Interviewer: A tryptophan on one of the target's strands lies against the end of the binder's second helix. The target is a domain of unknown function (DUF) from Thermoactinomycetaceae, based on an E. rectale gene description.

Target sequence: MNIRFQTPYQYVFIHQGIKHLLLLWKKERKREIYIIEEEKEEVMVLRYPGETYSDLILQELEPLFFQRLEMDGRTFLAVLGATFTHQQRTMAMYYDPDHPDKSLFFFEYSGEEIFEISENEYPEVVQTFMREFPEYFTETPG

Starting 73-residue minibinder: EPDLSGLSREEAQEYLDEYLNPRFVRRKRKMFDALADILRRARGADRIIVRFEWEDDDDDDDDDVLIVRARIQ

This is the structural model for those sequences.
Amino acid sequence: MNIRFQTPYQYVFIHQGIKHLLLLWKKERKREIYIIEEEKEEVMVLRYPGETYSDLILQELEPLFFQRLEMDGRTFLAVLGATFTHQQRTMAMYYDPDHPDKSLFFFEYSGEEIFEISENEYPEVVQTFMREFPEYFTETPG
Amino acid sequence: EPDLSGLSREEAQEYLDEYLNPRFVRRKRKMFDALADILRRARGADRIIVRFEWEDDDDDDDDDVLIVRARIQ
């Protein structure tokens, strides 16, 4: 048996156009925020934004950060990956951290709550996300 | 690329799933796994600068090697 230092759980999310890294320190039950100021192919710059900013972000997003979702008869714990704008409304993207390459899920974000997106609007929301976050997608399906 | 506005919710979801890039997602996971010890050591820092170097000179995508260097301020 090897002794190892505890490391934090890490979750990236984009909110208000700013990329954040959420750290969960399981043993201490603490949450910390860094801003990802730069993310290029081979460089990442993280900045601690101060306690006031961190507290405001956590206060706004903590109740919504984890969502128990059901898809095709399976339940899983989803994590907020991004908020983004569609037709002057804010949408939220969630992902399964255990299978982030399988699917992404979308909801409307309003008043610090999330809501289901209407059937008529959902395809347009998906299209907006794919246009704004092309790095998640290929040009040719595999 | 097709216009998604004519699709059902399920069809749009299936389109998105088909176009997700597993290599990008896998590299992101490897980057954050490599950060874990750096983030433990950097607690209290104002800024962390991390450089990644990928070695993909073999034919197997699963063998991508990630070298990580960090400067903690």
């Amino acid at each position: 048996m090897n002794i190892r230092f505890q490391t934090p759980y890490q979750y990236v999310f984009i909110h208000q156009g700013i990329k954040h890294l959420l750290l969960l320190w399981k043993k201490e039950r603490k949450r910390e925020i860094y801003i990802i100021e730069e993310e290029k192919e081979e460089v990442m710059v993280l900045r601690y934004p101060g306690e006031t900013y961190s507290d405001l972000i956590l206060q706004e997003l903590e109740p919504l950060f984890f969502q128990r979702l059901e898809m095709d008869g399976r339940t899983f714990l989803a994590v907020l990956g991004a908020t983004f704008t569609h037709q002057q409304r804010t949408m939220a993207m969630y992902y399964d951290p255990d299978h982030p390459d399988k699917s992404l899920f979308f909801f409307e974000y309003s008043g610090e709550e999330i809501f289901e997106i209407s059937e008529n609007e959902y395809p347009e929301v998906v299209q907006t996300f794919m246009r704004e976050f092309p790095e998640y997608f290929t040009e040719t399906p595999g | 690329e097709p216009d998604l506005s004519g699709l059902s919710r399920e069809e749009a979801q299936e389109y998105l799933d088909e176009y997700l890039n597993p290599r990008f997602v896998r590299r992101k996971r490897k980057m954050f796994d490599a950060l874990a010890d750096i983030l433990r050591r950097a607690r209290g820092a104002d800024r962390i600068i991390v450089r990644f170097e990928w070695e993909d000179d073999d034919d197997d995508d699963d063998d991508d090697v990630l070298i990580v260097r960090a400067r903690i301020q």

How do they fit together?

Designer: The binder's first helix lies near target Y122 and F137, its second runs toward that tryptophan, W25, and its strand pairs with the target's strand around M44. All structures and outcomes here come from computation, with nothing measured.

Interviewer: Do the binder substitutions Q13Y and Y19L, in the first helix, make it less sticky?

Designer: Yes, it is predicted to be less sticky. Position 13 loses hydrogen bonds to target Y122 and the L104 backbone. Position 19 keeps target F137 but loses E139, P141 and a backbone bond to T138. Either loss could be responsible.

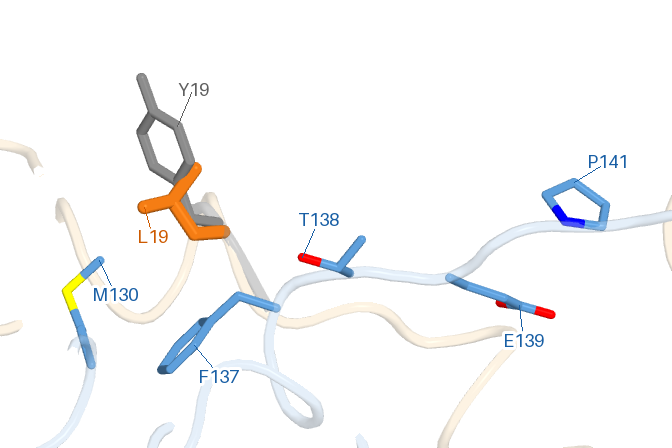
Y19L near target F137, T138 and P141, with the old side chain gray, the new one orange and target residues blue. In every panel, a dashed line is a polar contact in that particular model; only those that persist from model to model count as bonds in the text.

Interviewer: Does a candidate with A36Y and R51V gain or lose affinity?

Designer: It loses predicted affinity. In the second helix, position 36 trades target T7 for P8 and W25, while strand position 51 leaves target V43. Neighbors also lose packing against target Q10, so the bulky tyrosine may displace them.

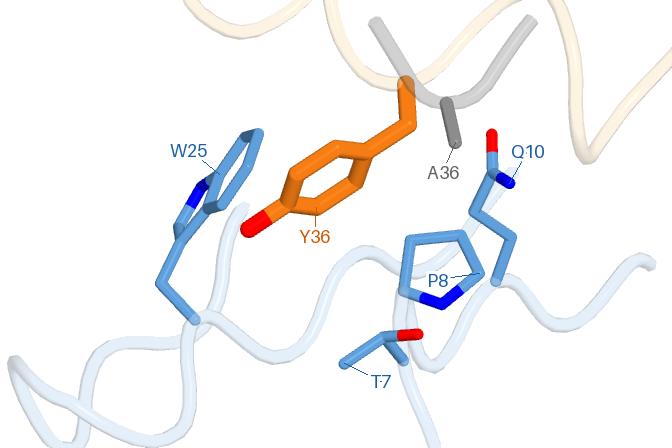
A36Y with target T7, P8, Q10 and W25.

Interviewer: True or false: D37R with V50T would outperform the working design.

Designer: False, it is predicted to underperform badly. Helix position 37 hardly meets the target either way, and T50 keeps the strand pairing with target M44, even adding a hydrogen bond. These contacts don't explain the drop.

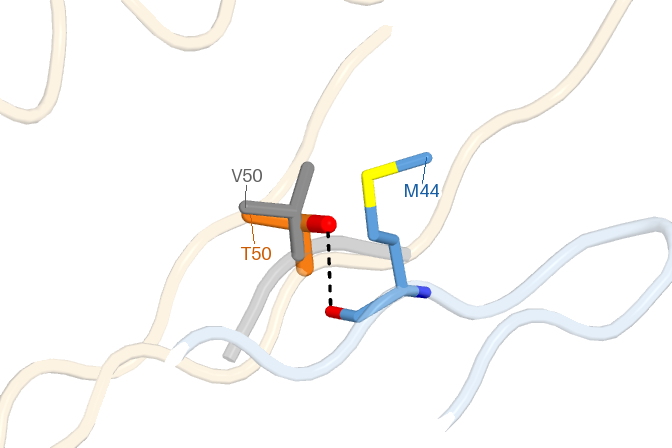
V50T beside target M44.

Interviewer: Is binding preserved with D17N and R43P?

Designer: No, predicted binding is reduced. N17 holds target S103 as aspartate does. In the loop after the second helix, proline gives up arginine's packing on target W25 and salt bridges to E28 and E32, making it the likelier cause.

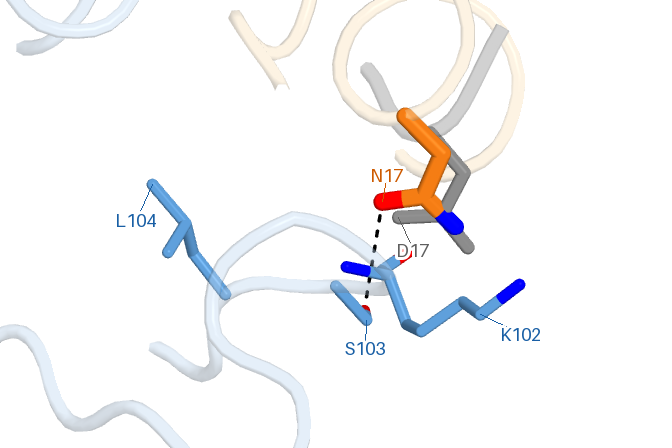
D17N with target K102, S103 and L104.

Interviewer: Do V25I and L35M, in the second helix, make the binder less sticky?

Designer: No, it becomes stickier in the prediction, and both enter the working design. I25 still rests on target P100 and D101, while M35 reaches beyond target M44 to L46. Slightly larger nonpolar side chains may fill these surfaces better.

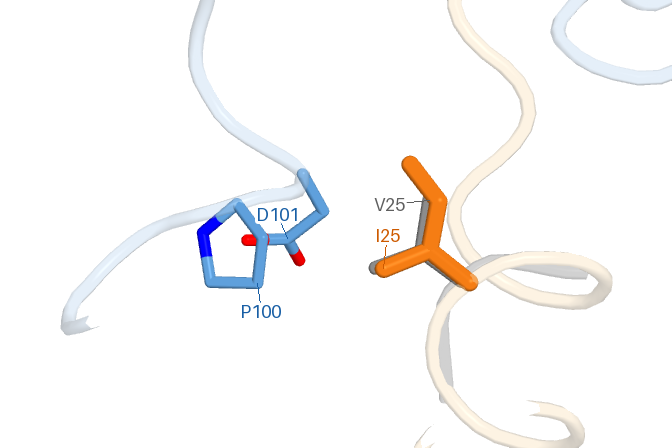
V25I against target P100 and D101.

Interviewer: Does combining I25V with R43P gain or lose affinity?

Designer: It loses a great deal of predicted affinity. V25 drops target D101, and P43 again abandons target W25, E28 and E32. This acidic patch seems to favor arginine, although the reversal at 25 may contribute.

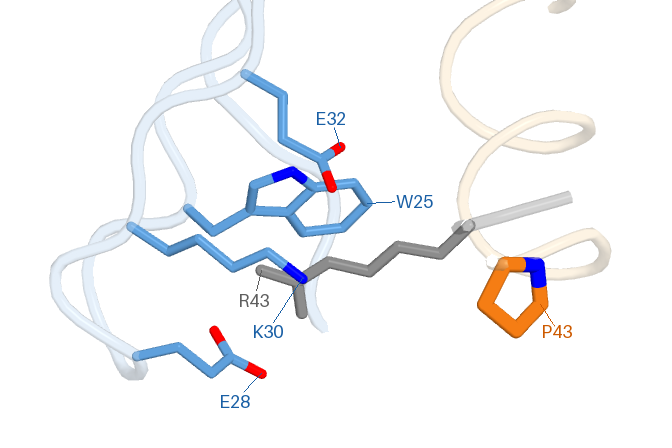
R43P near target W25, E28, K30 and E32.

Interviewer: Would Y15I with R40M outperform the working design?

Designer: No, they are predicted to roughly tie. Position 15 lets go of target M130, but binder Y19 picks it up. Methionine's long chain keeps arginine's packing on target F5 and T7 and adds Q6, suggesting charge is dispensable there.

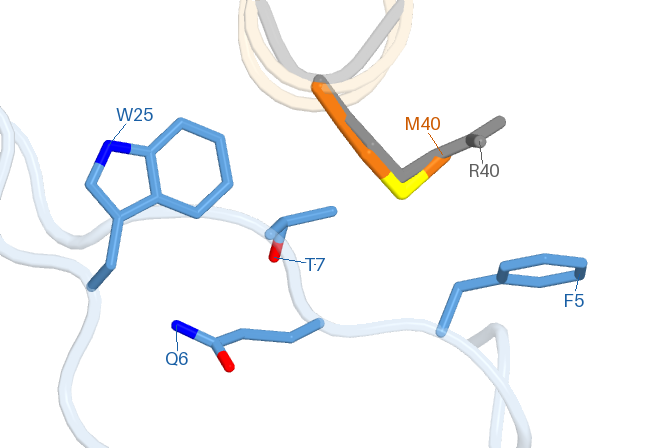
R40M with target F5, Q6, T7 and W25.

Interviewer: Does binding survive D37Q and L39H, in the second helix?

Designer: Predicted binding falls sharply. Q37 reaches target F5, and H39 leaves target Q10 for L23, W25, E32 and Y34, hydrogen-bonding to the last two. However, binder A36, R40 and R43 lose packing. A polar ring may fit this largely nonpolar patch poorly.

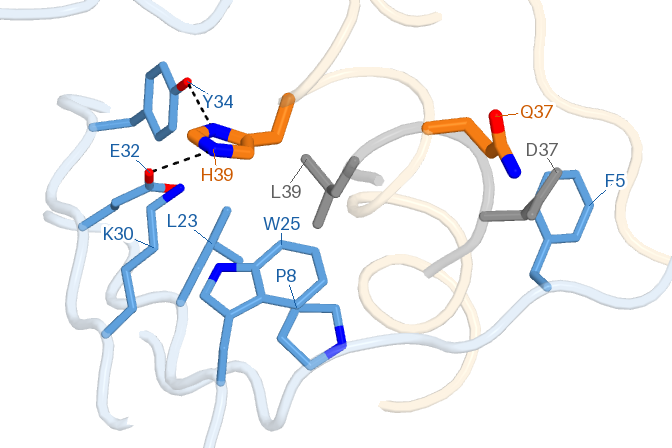
L39H and D37Q near target F5, L23, W25, E32 and Y34.

Interviewer: Is the binder less sticky with L7Q and E18T?

Designer: No, it is about equally sticky in the model. Loop position 7 only grazes target P123 either way, and helix position 18 loses target P141. Both look peripheral.

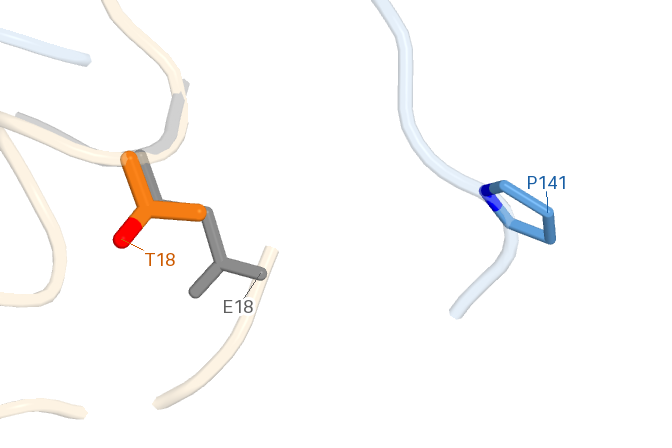
E18T near target P141.

Interviewer: Which way does affinity move with I25V and L39V?

Designer: Predicted affinity drops steeply. V25 keeps its target partners, while V39 shifts from target Q10 to L23 and Y34, and binder F32 also loses Q10. Valine may be too short to seat the helix, though position 25 could share the blame.

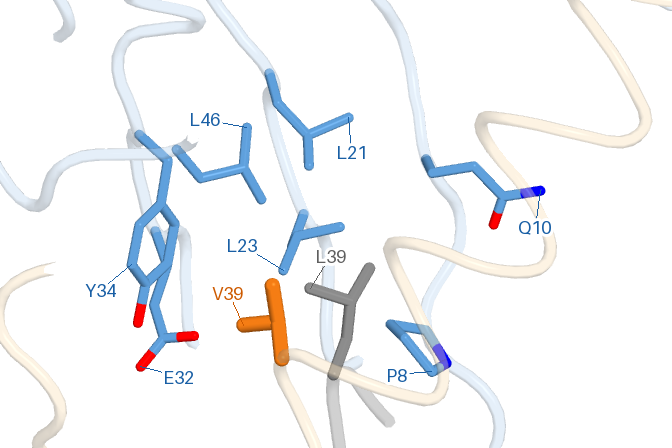
L39V with target Q10, L23 and Y34.

Interviewer: True or false: R9V with F52H would beat the working design.

Designer: False, it is expected to do worse. In the first helix, V9 loses arginine's hydrogen bond to the target I117 backbone. On the strand, H52 adds one to the target E41 backbone but sheds V43 and M44, perhaps a poor exchange for nonpolar packing.

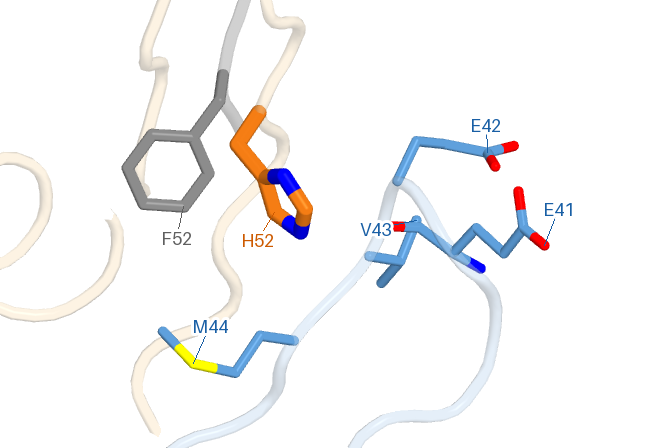
F52H beside target E41, E42, V43 and M44.

Interviewer: Is binding preserved with K28R and F32L, in the second helix?

Designer: Preserved and improved, the prediction says, so both join the working design. R28 keeps the salt bridge to target E39 and adds another to E135, a hydrogen bond to Y136 and packing on V12. The smaller L32 releases target V12 and L21, possibly making room. Arginine's broad charged tip suits the paired acids, but neither substitution appears alone.

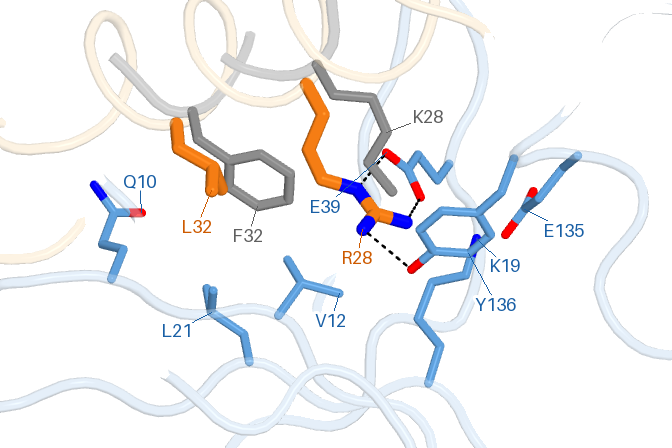
F32L and K28R with target Q10, V12, E39, E135 and Y136.

Interviewer: Do P2V and D17N cost any stickiness?

Designer: Predicted stickiness stays about level. Near the binder's N terminus, V2 packs on target Q127 and M130, and its backbone bond moves from Q127 to R131. N17 retains target S103, a bond that apparently needs no charge.

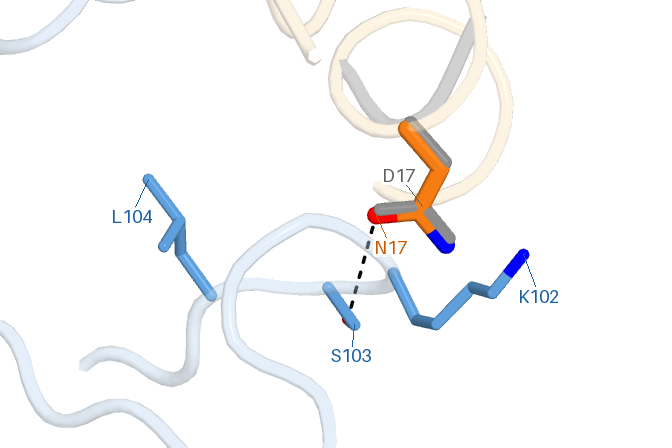
D17N beside target S103 and its neighbors.

Interviewer: Does D17N paired with N21S gain or lose affinity?

Designer: Neither; predicted affinity barely moves. N17 again holds target S103. Between the helices, S21 loses target T138 but keeps F137 and the bond to Y136, which uses only backbone atoms.

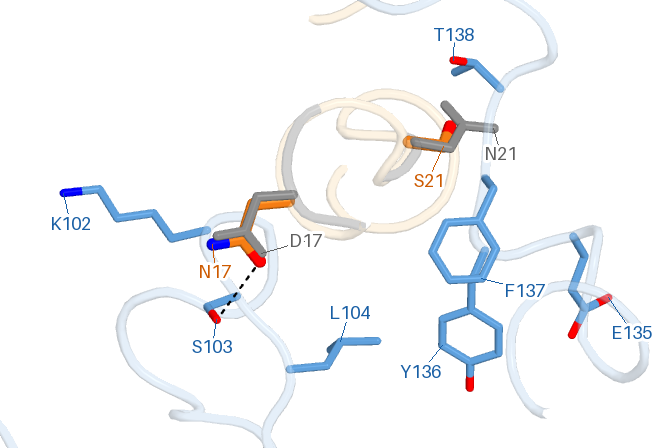
N21S and D17N with target S103, Y136, F137 and T138.

Interviewer: Would E18D with L39I come out ahead?

Designer: No, the model has them about tied. Position 18 has no lasting contact either way. I39 keeps target L23 and trades Q10 for L46. Losing Q10 is therefore tolerable here, perhaps because isoleucine retains leucine's nonpolar bulk.

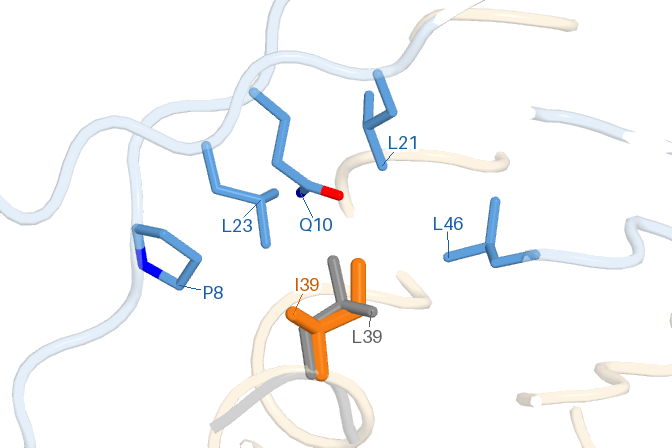
L39I with target Q10, L23 and L46.

Interviewer: Does binding hold with I25S and R29L?

Designer: Yes, predicted binding is essentially preserved. S25 still touches target P100 and D101, and L29 newly packs on P100. Leucine may compensate, or position 25 may be less sensitive to size than it seems.

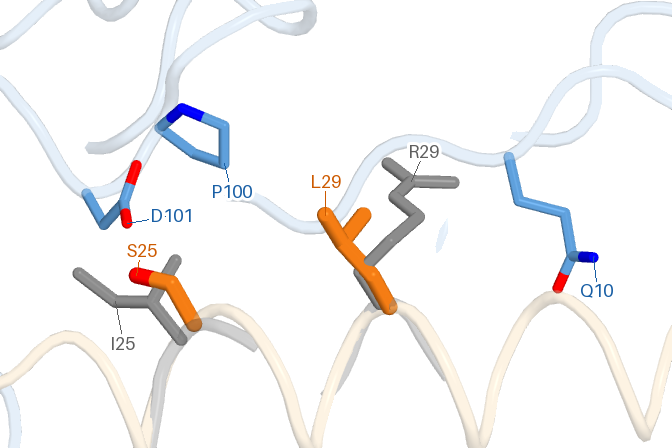
I25S and R29L near target P100 and D101.

Interviewer: Do N21D and R51H leave it less sticky?

Designer: No, it is predicted to be about as sticky. D21 keeps asparagine's contacts with target Y136, F137 and T138. H51 only brushes target V43, so that packing appears dispensable.

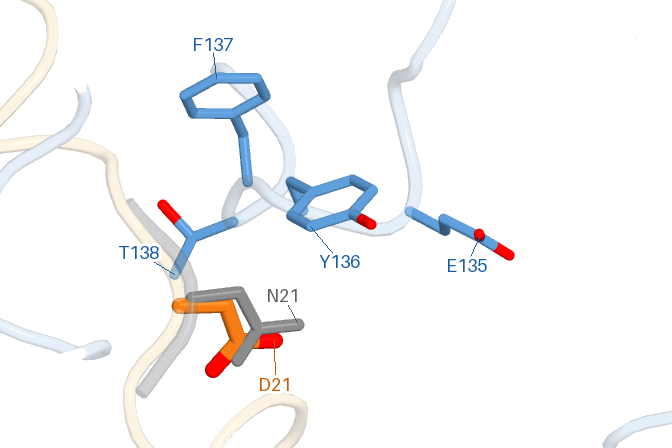
N21D with target Y136, F137 and T138.

Interviewer: Is affinity gained or lost with D3T and V50F?

Designer: Neither, by the prediction. In the opening loop, T3 hydrogen-bonds to target Q127. F50 keeps its strand pairing and packs on target M44 and L46, but binder L32, I48 and R51 lose contacts, possibly canceling the benefit.

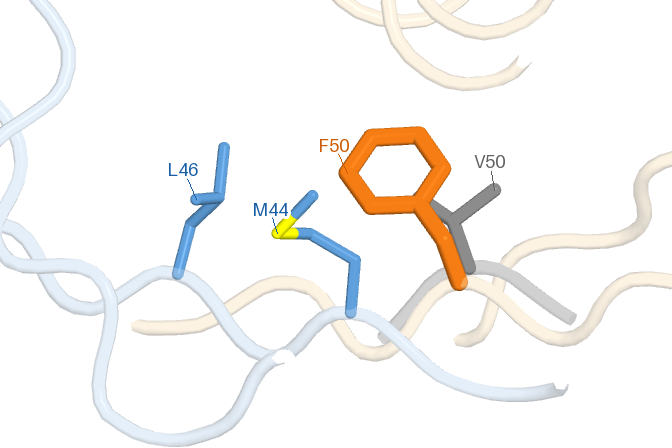
V50F against target M44 and L46.

Interviewer: True or false: R28Y with I49L would outperform the working design.

Designer: False, it is predicted to underperform. Y28 hydrogen-bonds to target E39 and packs on M44, but forfeits the salt bridges and the Y136 bond. L49 keeps target V45 and adds V43, so the lost charge is the likelier cause.

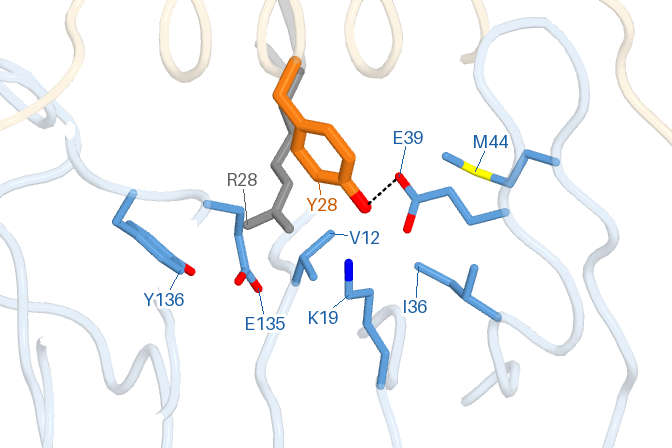
R28Y with target V12, E39, M44, E135 and Y136.

Interviewer: Which design is best overall?

Designer: The one carrying V25I, K28R, F32L and L35M. It is predicted to bind far better than the start, with a confidently modelled interface.

Final sequence: EPDLSGLSREEAQEYLDEYLNPRFIRRRRKMLDAMADILRRARGADRIIVRFEWEDDDDDDDDDVLIVRARIQ

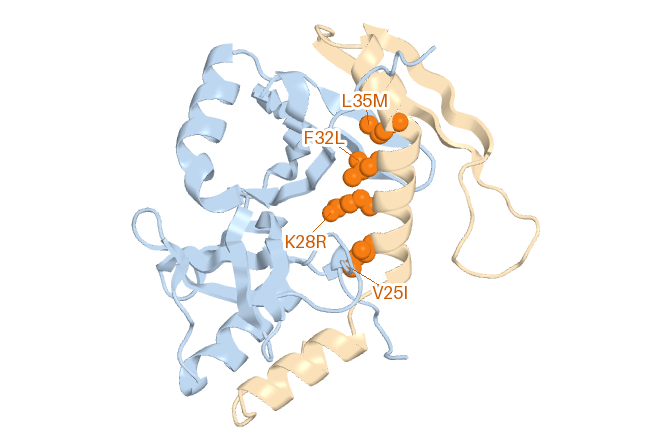
The final complex, with the target pale blue, the binder pale orange and side chains that differ from the start as orange spheres.

Interviewer: What does this target want from a binder?

Designer: The predictions favor arginine at binder position 28, between target E39 and E135, and at 43, beside target W25, E28 and E32. They favor nonpolar side chains along the second helix: leucine at 32 and methionine at 35 against target M44, and leucine or isoleucine at 39 against target L23. Isoleucine suits 25, though serine is tolerated alongside leucine at 29.

They also support keeping the binder's strand pairing, F52, and the first helix's R9, Q13 and Y19, while positions 7, 17, 18 and 21 accept some variation. Since the substitutions come in pairs, the warnings are inferences: avoid proline at 43, tyrosine at 28 or 36, histidine or valine at 39, and the combination of D37R with V50T.